A protein surface that mixes hydrophobic side chains with charged groups and exposed backbone poses an awkward problem: a binder must cover the greasy parts closely without stranding polar groups away from water. Here that surface belonged to the peroxide stress protein YaaA from Lactobacillales, and the binder was a nanobody (VHH).

Target sequence: MNIIISPSKEMTSTDSQQPAIHLYNGLQFRYLRENLTNEDFSFLNQQLHIISAEHGLLRPLDEIGAYRRDFTEKGLYKKWNDQIYQALVKEGRTILNVASDEFSKTITRYATPEDHIVSVSFFERDSEGHLKKHSTISKKGRGQLVNFIARKRVTNLTDIKSFTDMGYQFSETESGPINWVFIRPKGA

Starting nanobody sequence: QVQLVESGGGLVQAGGSLRLSCAASGSDPTPLEAGWYRQAPGKERELVAAILKEMIWVYADSVKGRFTISRDNAKNTVYLQMNSLKPEDTAVYYCNFFVERLSDNYIHLHNYWGKGTPVTVSS

Backbone model:
């Protein structure tokens, strides 16, 4: 199973190169790394990919320096073309999309019928039953899901439906076959 | 409120082709996910194909290479091109739209189903 995630604009303050999973330091990555061991990061390195507008397709343990570039720069989608997609599918065609649209477009625009791509969404439900979806909710959920994958040694899509960290539950009724929805109570 | 209307079903000889259409009306939100399911007599409903926003899709193994799902967001329409049809493809075909609506920072998730269009493939 290939897992894709977004990078972070927030990066650790360093002049030296370090593993990408430790360089990125936004909210998603802080939730992702929480209480993980080196063995957990080695496991993630087999399945997890970070999409970078600067570097293309990264593994967690690839050593990189800090940079400032994202796909708001004109012509970058055209420059990369299908190169990020082709690099990913060499690893396999079953893909868990945990990335935002800005980055997942580099994969999804080139997908073929042979690809099996599932996207995940994270919501909070308030006491009146209303759902909320904010960038903060999404980043926390994405990070915690990847943390769960590492701790439980998840290697297949169906096992991610067992994700219950932070009070999340997979919602059968709000999910489709390729867009899986996880909902938690607000304040949980 | 979304209403789904399927069309394009009917009787066809094995090896033939049909193109199913599913048109949405009403408030016209672009669906988050759309799909085709089928149910043969005495069997459970099964996924045939689904498509998310752009070019993300999935196909049942039994239809890969023969069926193609596509969507036209400007018309809120989803298509299923069915080629090389087999008697085993005989079923009622259902369209499904999964819709996310944003209202005052609240999100509403709804599943909409069509009434179904029968497809019969004769030998």
């Amino acid at each position: 199973m290939n897992i894709i995630i977004s990078p972070s604009k927030e990066m650790t303050s360093t002049d030296s190169q370090q593993p990408a999973i430790h360089l990125y330091n936004g909210l998603q990555f802080r939730y992702l790394r929480e209480n993980l061991t080196n063995e957990d990061f080695s496991f993630l390195n087999q399945q997890l990919h970070i999409i970078s507008a600067e570097h293309g397709l990264l593994r967690p343990l690839d050593e990189i320096g800090a940079y400032r570039r994202d796909f708001t720069e004109k012509g970058l989608y055209k420059k990369w073309n299908d190169q990020i997609y082709q690099a990913l599918v060499k690893e396999g065609r079953t893909i868990l999309n945990v990335a935002s649209d800005e980055f997942s477009k580099t994969i999804t625009r080139y997908a073929t019928p042979e690809d099996h791509i599932v996207s995940v969404s994270f919501f909070e439900r308030d006491s009146e039953g209303h759902l909320k979806k904010h960038s903060t909710i999404s980043k926390k959920g994405r990070g915690q899901l990847v943390n769960f994958i590492a701790r439980k040694r998840v290697t297949n899509l169906t096992d991610i439906k067992s994700f219950t960290d932070m009070g999340y539950q997979f919602s059968e009724t709000e999910s489709g076959p390729i867009n899986w929805v996880f909902i938690r109570p607000k304040g949980a | 409120q979304v209403q789904l209307v399927e069309s394009g079903g009917g009787l066809v000889q094995a090896g033939g082709s049909l193109r199913l259409s599913c048109a949405a009306s009403g408030s016209d939100p672009t669906p988050l996910e759309a799909g085709w399911y089928r149910q043969a007599p005495g069997k459970e409903r099964e996924l045939v194909a689904a498509i998310l926003k752009e070019m993300i899709w999935v196909y049942a193994d039994s239809v890969k290479g023969r069926f193609t799902i596509s969507r036209d967001n400007a018309k809120n329409t989803v298509y299923l091109q069915m080629n090389s049809l087999k008697p085993e493809d005989t079923a009622v075909y259902y369209c499904n739209f999964f819709v996310e609506r944003l209202s005052d920072n609240y999100i509403h998730l709804h599943n909409y189903w069509g009434k179904g269009t029968p497809v019969t493939v004769s030998s």

Every structure and every effect on binding described here was computed, and none was measured. Residues are numbered sequentially along each chain, not by an antibody scheme. All changes were made in the nanobody, whose binding loops are CDR1, CDR2 and CDR3, and each trial was built on and compared with the best design so far.

Trial 1 made the changes Glu33→Asp/Glu100→Lys/Tyr106→Thr, and predicted binding was reduced. They shortened an acid in CDR1, and reversed a charge and removed a ring in CDR3. Neither the starting design nor the variant could be placed reliably on the target, so no contacts explained the difference. The starting design was kept.

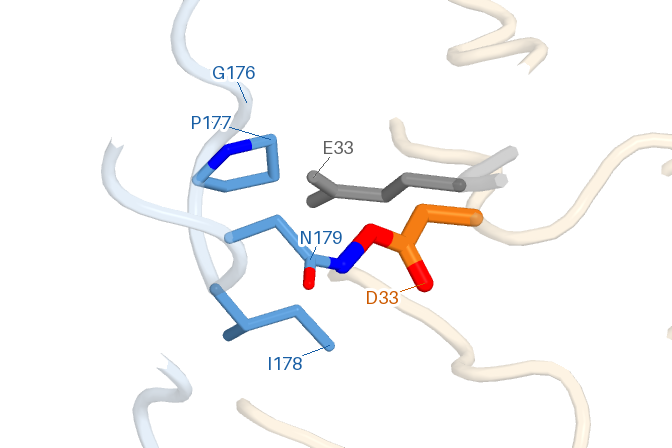
Glu33→Asp near target Gly176, Pro177, Ile178 and Asn179, with the old side chain in gray, the new one in orange and target residues in blue. In every panel, a dashed line is a polar contact in that particular model; the description keeps to bonds found in a majority of the models.

Trial 2 tested Trp57→Thr in CDR2, and predicted affinity increased greatly. The nanobody now took up a well-defined position, in which Thr57 only grazed target Pro113, Asp115 and Ile178. Such light contact suggested that the gain came mainly from removing the bulky indole, which may have kept neighboring residues from reaching the surface. Thr57 was carried forward.

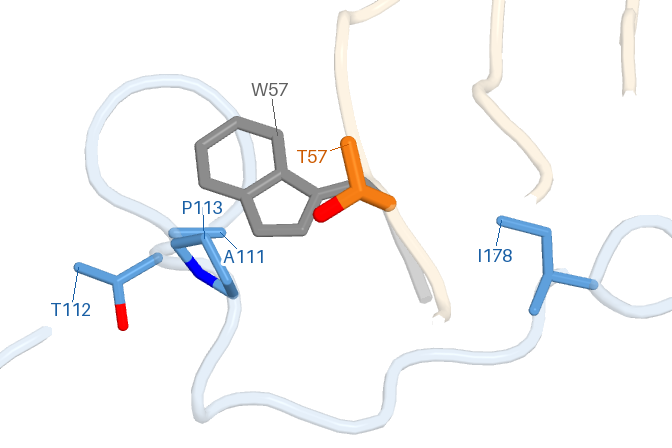
Trp57→Thr beside target Ala111, Thr112, Pro113 and Ile178.

With Glu33→Asp/Asn105→Asp/Leu109→Phe in trial 3, computed binding went down sharply. Glu33 had lain along the target from Gly176 to Asn179, hydrogen bonding to the backbone of Ile178 and Asn179. Leu109 had rested against target Phe123, Leu131, Glu174 and Val181, while Asn105 had no lasting partner. Two contact points were thus altered at once, and the variant, which had no clear binding position, was dropped.

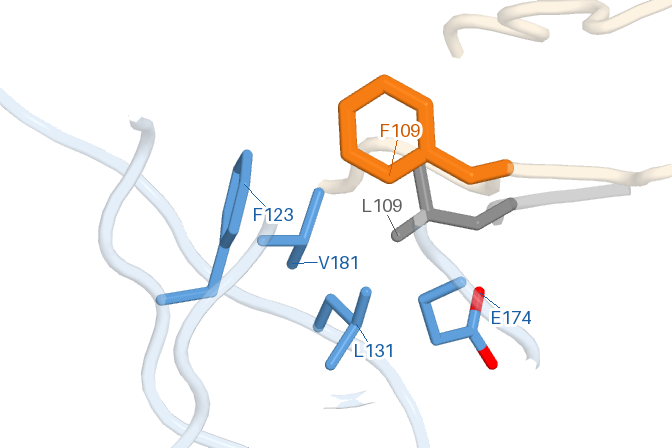
Leu109→Phe among target Phe123, Leu131, Glu174 and Val181.

Trial 4 introduced Glu54→Thr/Ile56→His/Phe98→Leu, and the variant was predicted to bind far worse. Removing Glu54 might have eased repulsion from target Asp101. However, Ile56 had covered target Thr108 and Ile117, and Phe98 had lain over target Glu174, Ser175 and Gly176. A more polar residue at 56 or a smaller one at 98 could have loosened that fit, but no dependable complex remained to distinguish them.

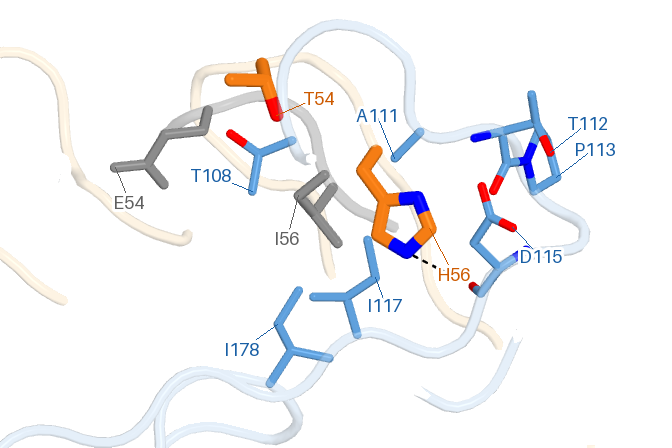
Ile56→His and Glu54→Thr, with target residues including Thr108, Asp115, Ile117 and Ile178.

Trial 5 isolated Glu33→Asp, and predicted affinity decreased steeply. Aspartate keeps the charge of glutamate but is one methylene shorter. In this design, that may have left it unable to reach the backbone of target Ile178 and Asn179, since hydrogen bonds tolerate little error in distance. The nanobody lost its defined position, and Glu33 stayed.

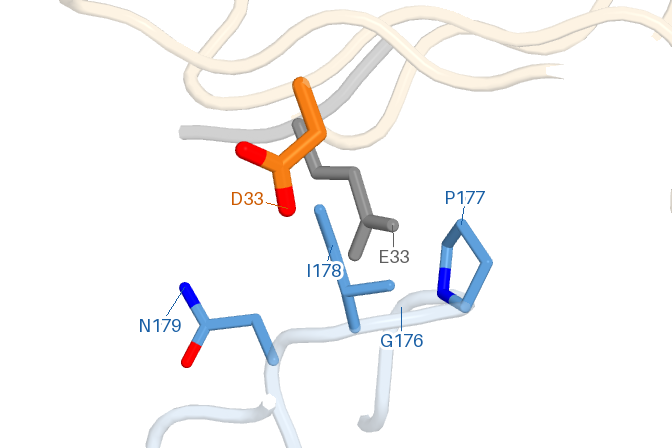
Glu33→Asp alongside target Gly176, Pro177, Ile178 and Asn179.

In trial 6, Ala50→Ile/Thr57→Val/Val58→Ile gave what was expected to be a much weaker binder. Ala50 had sat against target Pro177 and Val58 against target Ile178, with Thr57 at the fringe of the interface. The variant could not be placed with confidence. Enlarging side chains that already touched the target may have crowded it, although the loss of the Thr57 hydroxyl could also have contributed.

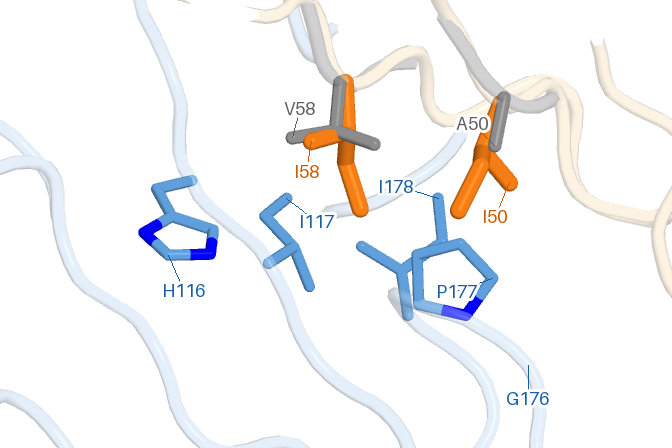
Val58→Ile and Ala50→Ile, laid onto the earlier design's pose, near target His116, Ile117, Pro177 and Ile178.

Trial 7 combined Ile56→Leu/Tyr106→Ile/Leu109→Phe, and predicted binding was greatly reduced. Each original residue had made contact: Ile56 with target Thr108 and Ile117, Tyr106 with target His130 and Lys132, and Leu109 with the target patch around Phe123. The replacements were all hydrophobic, yet the complex became uncertain, suggesting that shape mattered as well as greasiness.

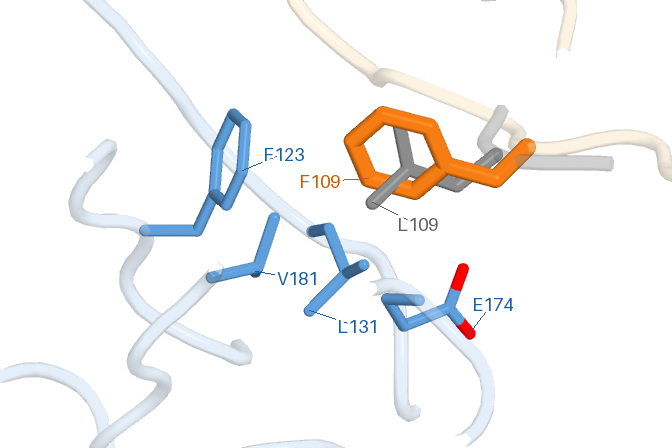
Leu109→Phe facing target Phe123, Leu131, Glu174 and Val181.

Trial 8 made Leu109→Phe alone, and computed binding went far down. Leucine had fitted among target Phe123, Leu131, Glu174 and Val181, whereas phenylalanine left no settled arrangement. The larger, rigid ring apparently could not be accommodated with the rest of the binder as it stood. This change could have been enough to account for trials 3 and 7, though that did not clear their other changes.

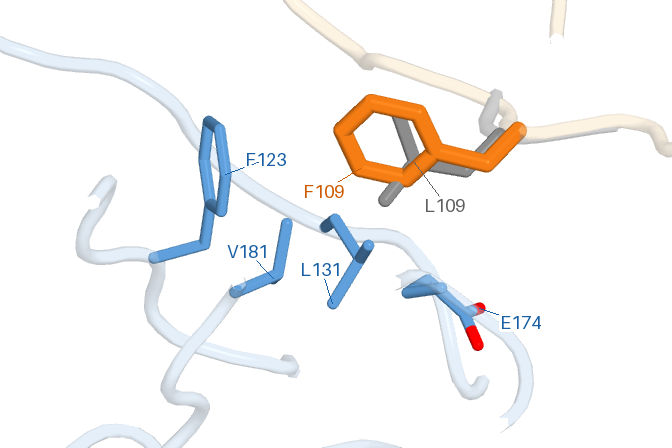
Leu109→Phe and the surrounding target residues Phe123, Leu131, Glu174 and Val181.

After Ala50→Met/Phe98→Pro/Leu109→Trp in trial 9, the nanobody was predicted to bind much worse. Methionine added bulk where Ala50 had met target Pro177, and tryptophan did so where Leu109 had met target Leu131 and Val181. Proline removed the ring that had covered target Glu174 to Gly176 and also restricted the binder's backbone. Any of these could have caused the loss of a reliable complex.

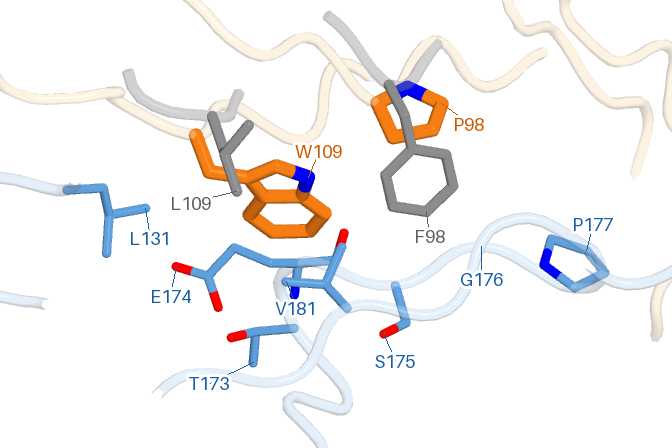
Leu109→Trp and Phe98→Pro, superimposed on the earlier design's pose, with target Leu131, Thr173 to Pro177 and Val181.

Trial 10 tested Tyr59→Val, and predicted affinity decreased markedly. Tyr59 had only brushed target Pro113, so its contacts did not explain why the variant had no clear position. The ring may have supported the conformation of CDR2. The best design so far still differed from the start only by Thr57.

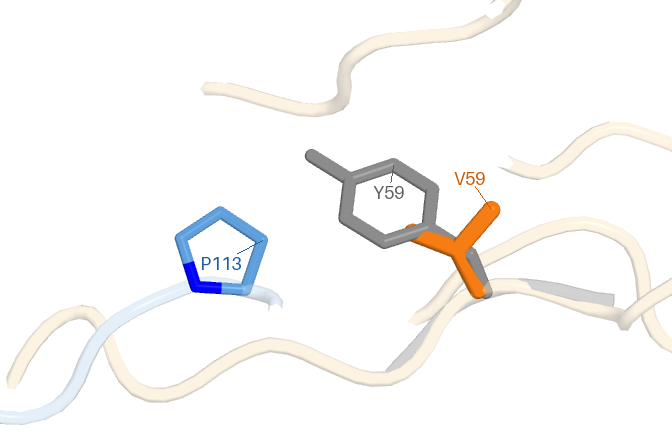
Tyr59→Val next to target Pro113.

Trial 11 brought together Phe98→Leu/Asn105→Asp/Leu109→Phe, and predicted binding was improved. Leu98 touched target Glu174, Ser175 and Gly176 more lightly than phenylalanine had. Where Asn105 had lacked a steady partner, Asp105 lay against target Lys132 and formed a backbone-to-backbone hydrogen bond with target Lys133, placing an acid in a favorably basic neighborhood. Phe109 now met target Phe123, Leu131 and Glu174.

A change that had been harmful alone was therefore acceptable in company. Perhaps the smaller residue at 98 let CDR3 make room for the ring at 109, but no variant isolated that effect. All three changes were carried forward.

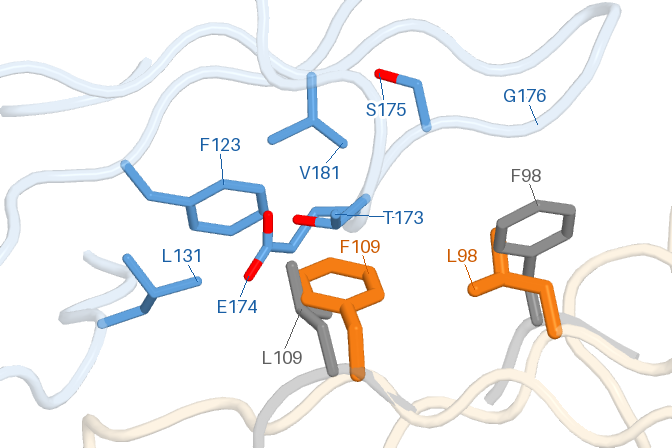
Leu109→Phe and Phe98→Leu, with target Phe123, Leu131, Thr173 to Gly176 and Val181.

Trial 12 applied Glu33→Asp/Leu52→Ser/Ile56→Leu, and computed binding went up substantially. In the preceding design, Glu33 had contacted target Gly176 and Pro177 and bonded to the backbone of Ile178. Asp33 followed the whole target stretch from Gly176 to Asn179, hydrogen bonding to the backbone of Ile178 and Asn179 and also to the Asn179 side chain. Ser52 preserved the contact with target Ile178, and Leu56 reached that residue while still covering target Thr108 and Ile117. Elsewhere, Val58 gained contact with target His116, and Leu98 settled against target Ser175.

Shrinking residue 52 may have allowed a closer approach, suiting the short aspartate that had fared badly in trial 5. The credit belonged to the combination, and all three changes were kept.

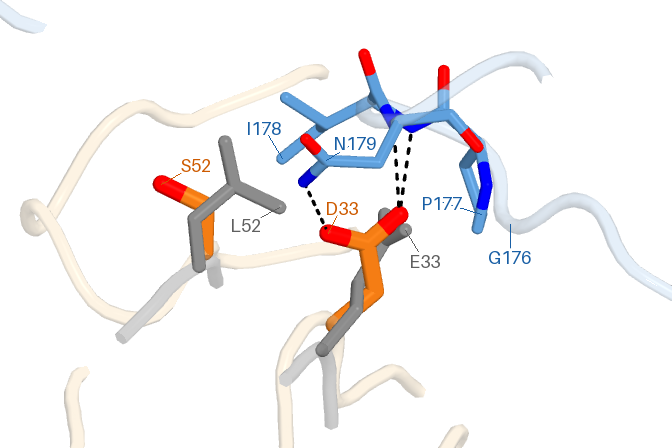
Glu33→Asp and Leu52→Ser by target Gly176, Pro177, Ile178 and Asn179.

With Ser52→Leu/Ile107→Val/Phe109→Tyr, the design in trial 13 was expected to be a far weaker binder. Leucine restored bulk beside target Ile178. Valine trimmed a residue that had contacted target Phe123 and Leu131 while pairing with the Leu131 backbone, and tyrosine added a hydroxyl at the same largely hydrophobic patch. Each was a plausible cost, but the variant gave no trustworthy complex to inspect.

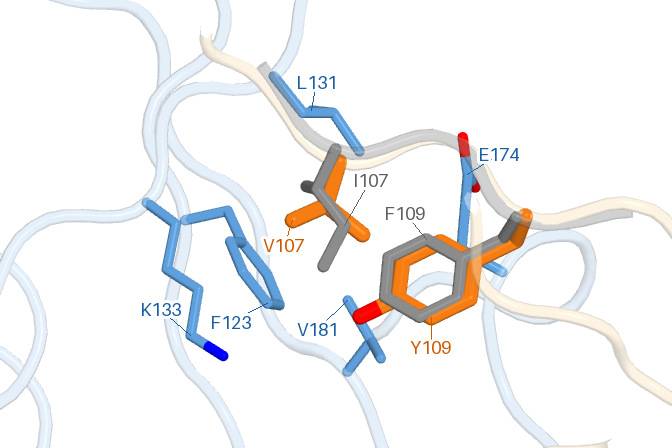
Phe109→Tyr and Ile107→Val, laid onto the earlier design's pose, near target Phe123, Leu131, Lys133, Glu174 and Val181.

Trial 14 made the single change Phe109→Trp, and predicted binding was strongly reduced. Tryptophan still touched target Phe123, Glu174 and Val181 but lost Leu131, and the binder's Ile107 also ceased to rest against that leucine. The indole was probably too large for this spot, and disturbed a neighbor as it fitted in.

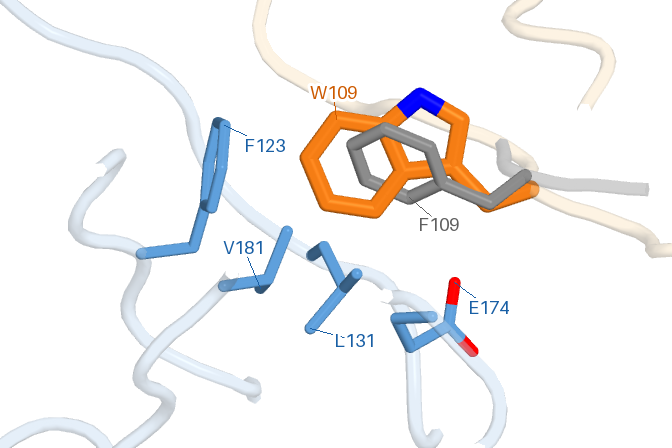
Phe109→Trp amid target Phe123, Leu131, Glu174 and Val181.

Trial 15 tried Leu32→Asn/Leu56→His/Asp105→Trp, and predicted affinity decreased greatly. Asn32 only skimmed target Asn179, on which Leu32 had rested. His56 contacted target Thr108 and bonded to its backbone, but gave up Ile117 and Ile178. Trp105 made only glancing contacts and lacked the backbone bond to target Lys133, while Ile107 again lost its packing against target Leu131. The new hydrogen bond apparently could not repay losses spread across all three loops.

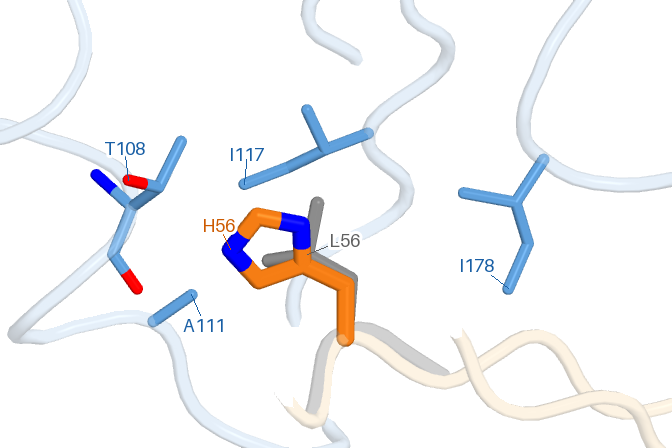
Leu56→His near target Thr108, Ala111, Ile117 and Ile178.

In trial 16, Leu56→Ser/Glu100→Gln/Phe109→Asp produced a variant predicted to bind worse. Ser56 traded target Thr108 and Ile178 for contact with Asp115 and a hydrogen bond to the Ile117 backbone. Gln100 just reached target Phe123, where Glu100 had had no steady partner. Asp109 lost the hydrophobic contacts and, despite a backbone hydrogen bond to target Glu174, put a negative charge beside that acid. New contacts from Glu54 to target Thr108 and from Thr57 to target Pro113 may have softened the loss, but the changes were not kept.

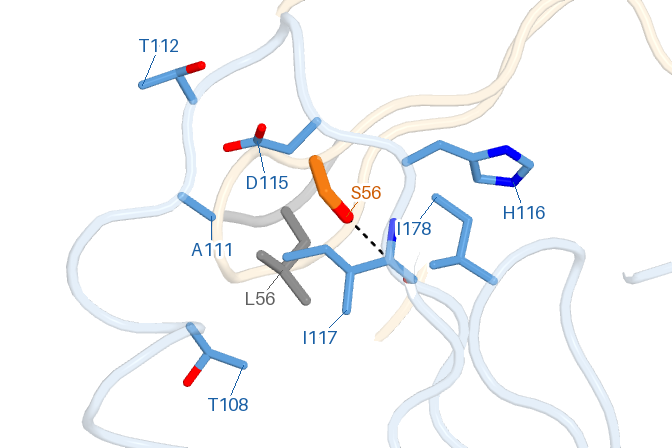
Leu56→Ser, with target residues including Thr108, Asp115, Ile117 and Ile178.

Trial 17 introduced Asp33→Val/Ser52→Trp/Tyr106→His, and computed binding went down steeply. A valine side chain could not reproduce the hydrogen bonds from Asp33 to target Ile178 and Asn179. Tryptophan put great bulk where Ser52 had met target Ile178, and histidine replaced the ring that had leaned on target His130. No defined complex emerged. The first two changes seemed the likelier causes, though neither was tested alone.

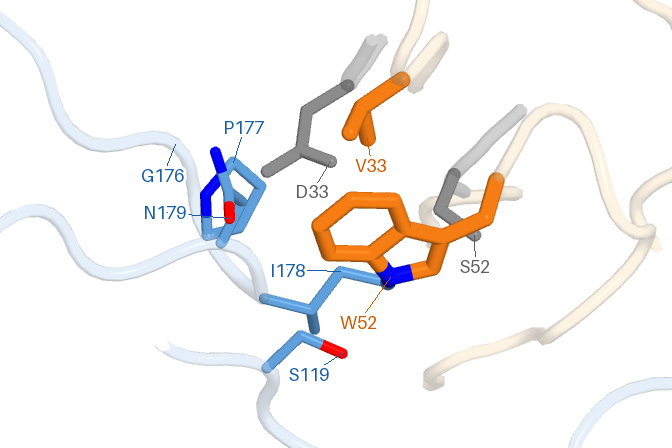
Asp33→Val and Ser52→Trp beside target Ser119 and Gly176 to Asn179.

Trial 18 made the changes Ile51→Leu/Thr57→Val/Val58→Asn, and predicted binding was essentially unchanged. Residue 51 remained in faint contact with target Ile178, and Val57 sat more firmly on target Pro113. Asn58 kept the contacts with target His116 and Ile178 and added a hydrogen bond to the Ile117 backbone, while Asn111 gained one to the backbone of target Ser175. These bonds may only have repaid the cost of taking polar groups out of water. The best design so far stayed as it was.

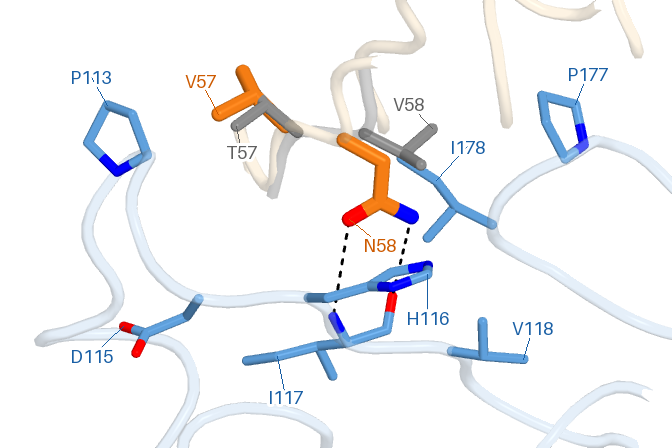
Val58→Asn and Thr57→Val, with target residues including Pro113, His116, Ile117 and Ile178.

The best design overall came from trial 12 and carried Glu33→Asp/Leu52→Ser/Ile56→Leu/Trp57→Thr/Phe98→Leu/Asn105→Asp/Leu109→Phe. It was predicted to bind far better than the starting nanobody, through a confidently modelled interface.

Final sequence: QVQLVESGGGLVQAGGSLRLSCAASGSDPTPLDAGWYRQAPGKERELVAAISKEMLTVYADSVKGRFTISRDNAKNTVYLQMNSLKPEDTAVYYCNFLVERLSDDYIHFHNYWGKGTPVTVSS

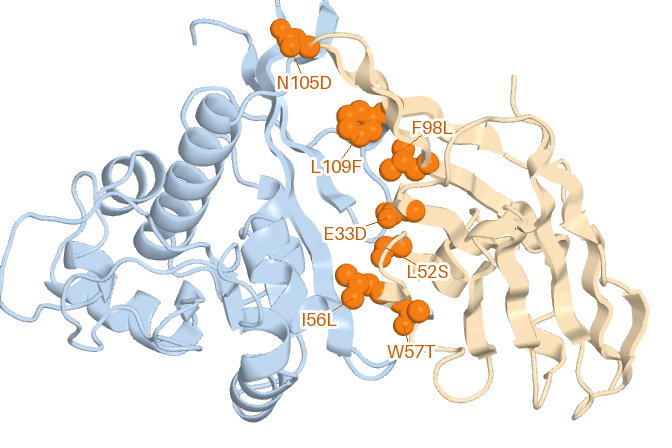
The whole final complex, with the target in pale blue, the binder in pale orange and the side chains that differ from the start as orange spheres.

The predictions favored a binder that fitted closely around target Gly176 to Asn179. That meant an acid at binder position 33 to hydrogen bond with the backbone, with aspartate preferred when it came with Ser52 and Leu56. Around it, Leu32, Leu47, Ala50 and Val58 supplied hydrophobic contact, and an aliphatic residue at 56 bridged target Thr108, Ile117 and Ile178. The favored design had small side chains at 50, 52 and 57 and retained tyrosine at 59.

In CDR3, the predictions favored hydrophobic residues at 107 and 109 against target Phe123 and Leu131: isoleucine at 107, and at 109 either leucine or, together with Leu98 and Asp105, phenylalanine. Backbone hydrogen bonds from binder residues 105 and 107 to target Lys133 and Leu131 ran beside that patch, with Tyr106 resting on target His130.

The predictions disfavored tryptophan at 57 or 109 and valine at 59. Less certainly, because the changes came in groups, they disfavored bulk at 50 or 52, polar residues at 56 and an acid at 109 facing target Glu174. Side-chain sizes were best judged together, since Asp33 and Phe109 each sharply reduced predicted binding when introduced alone, yet both belonged to the best design.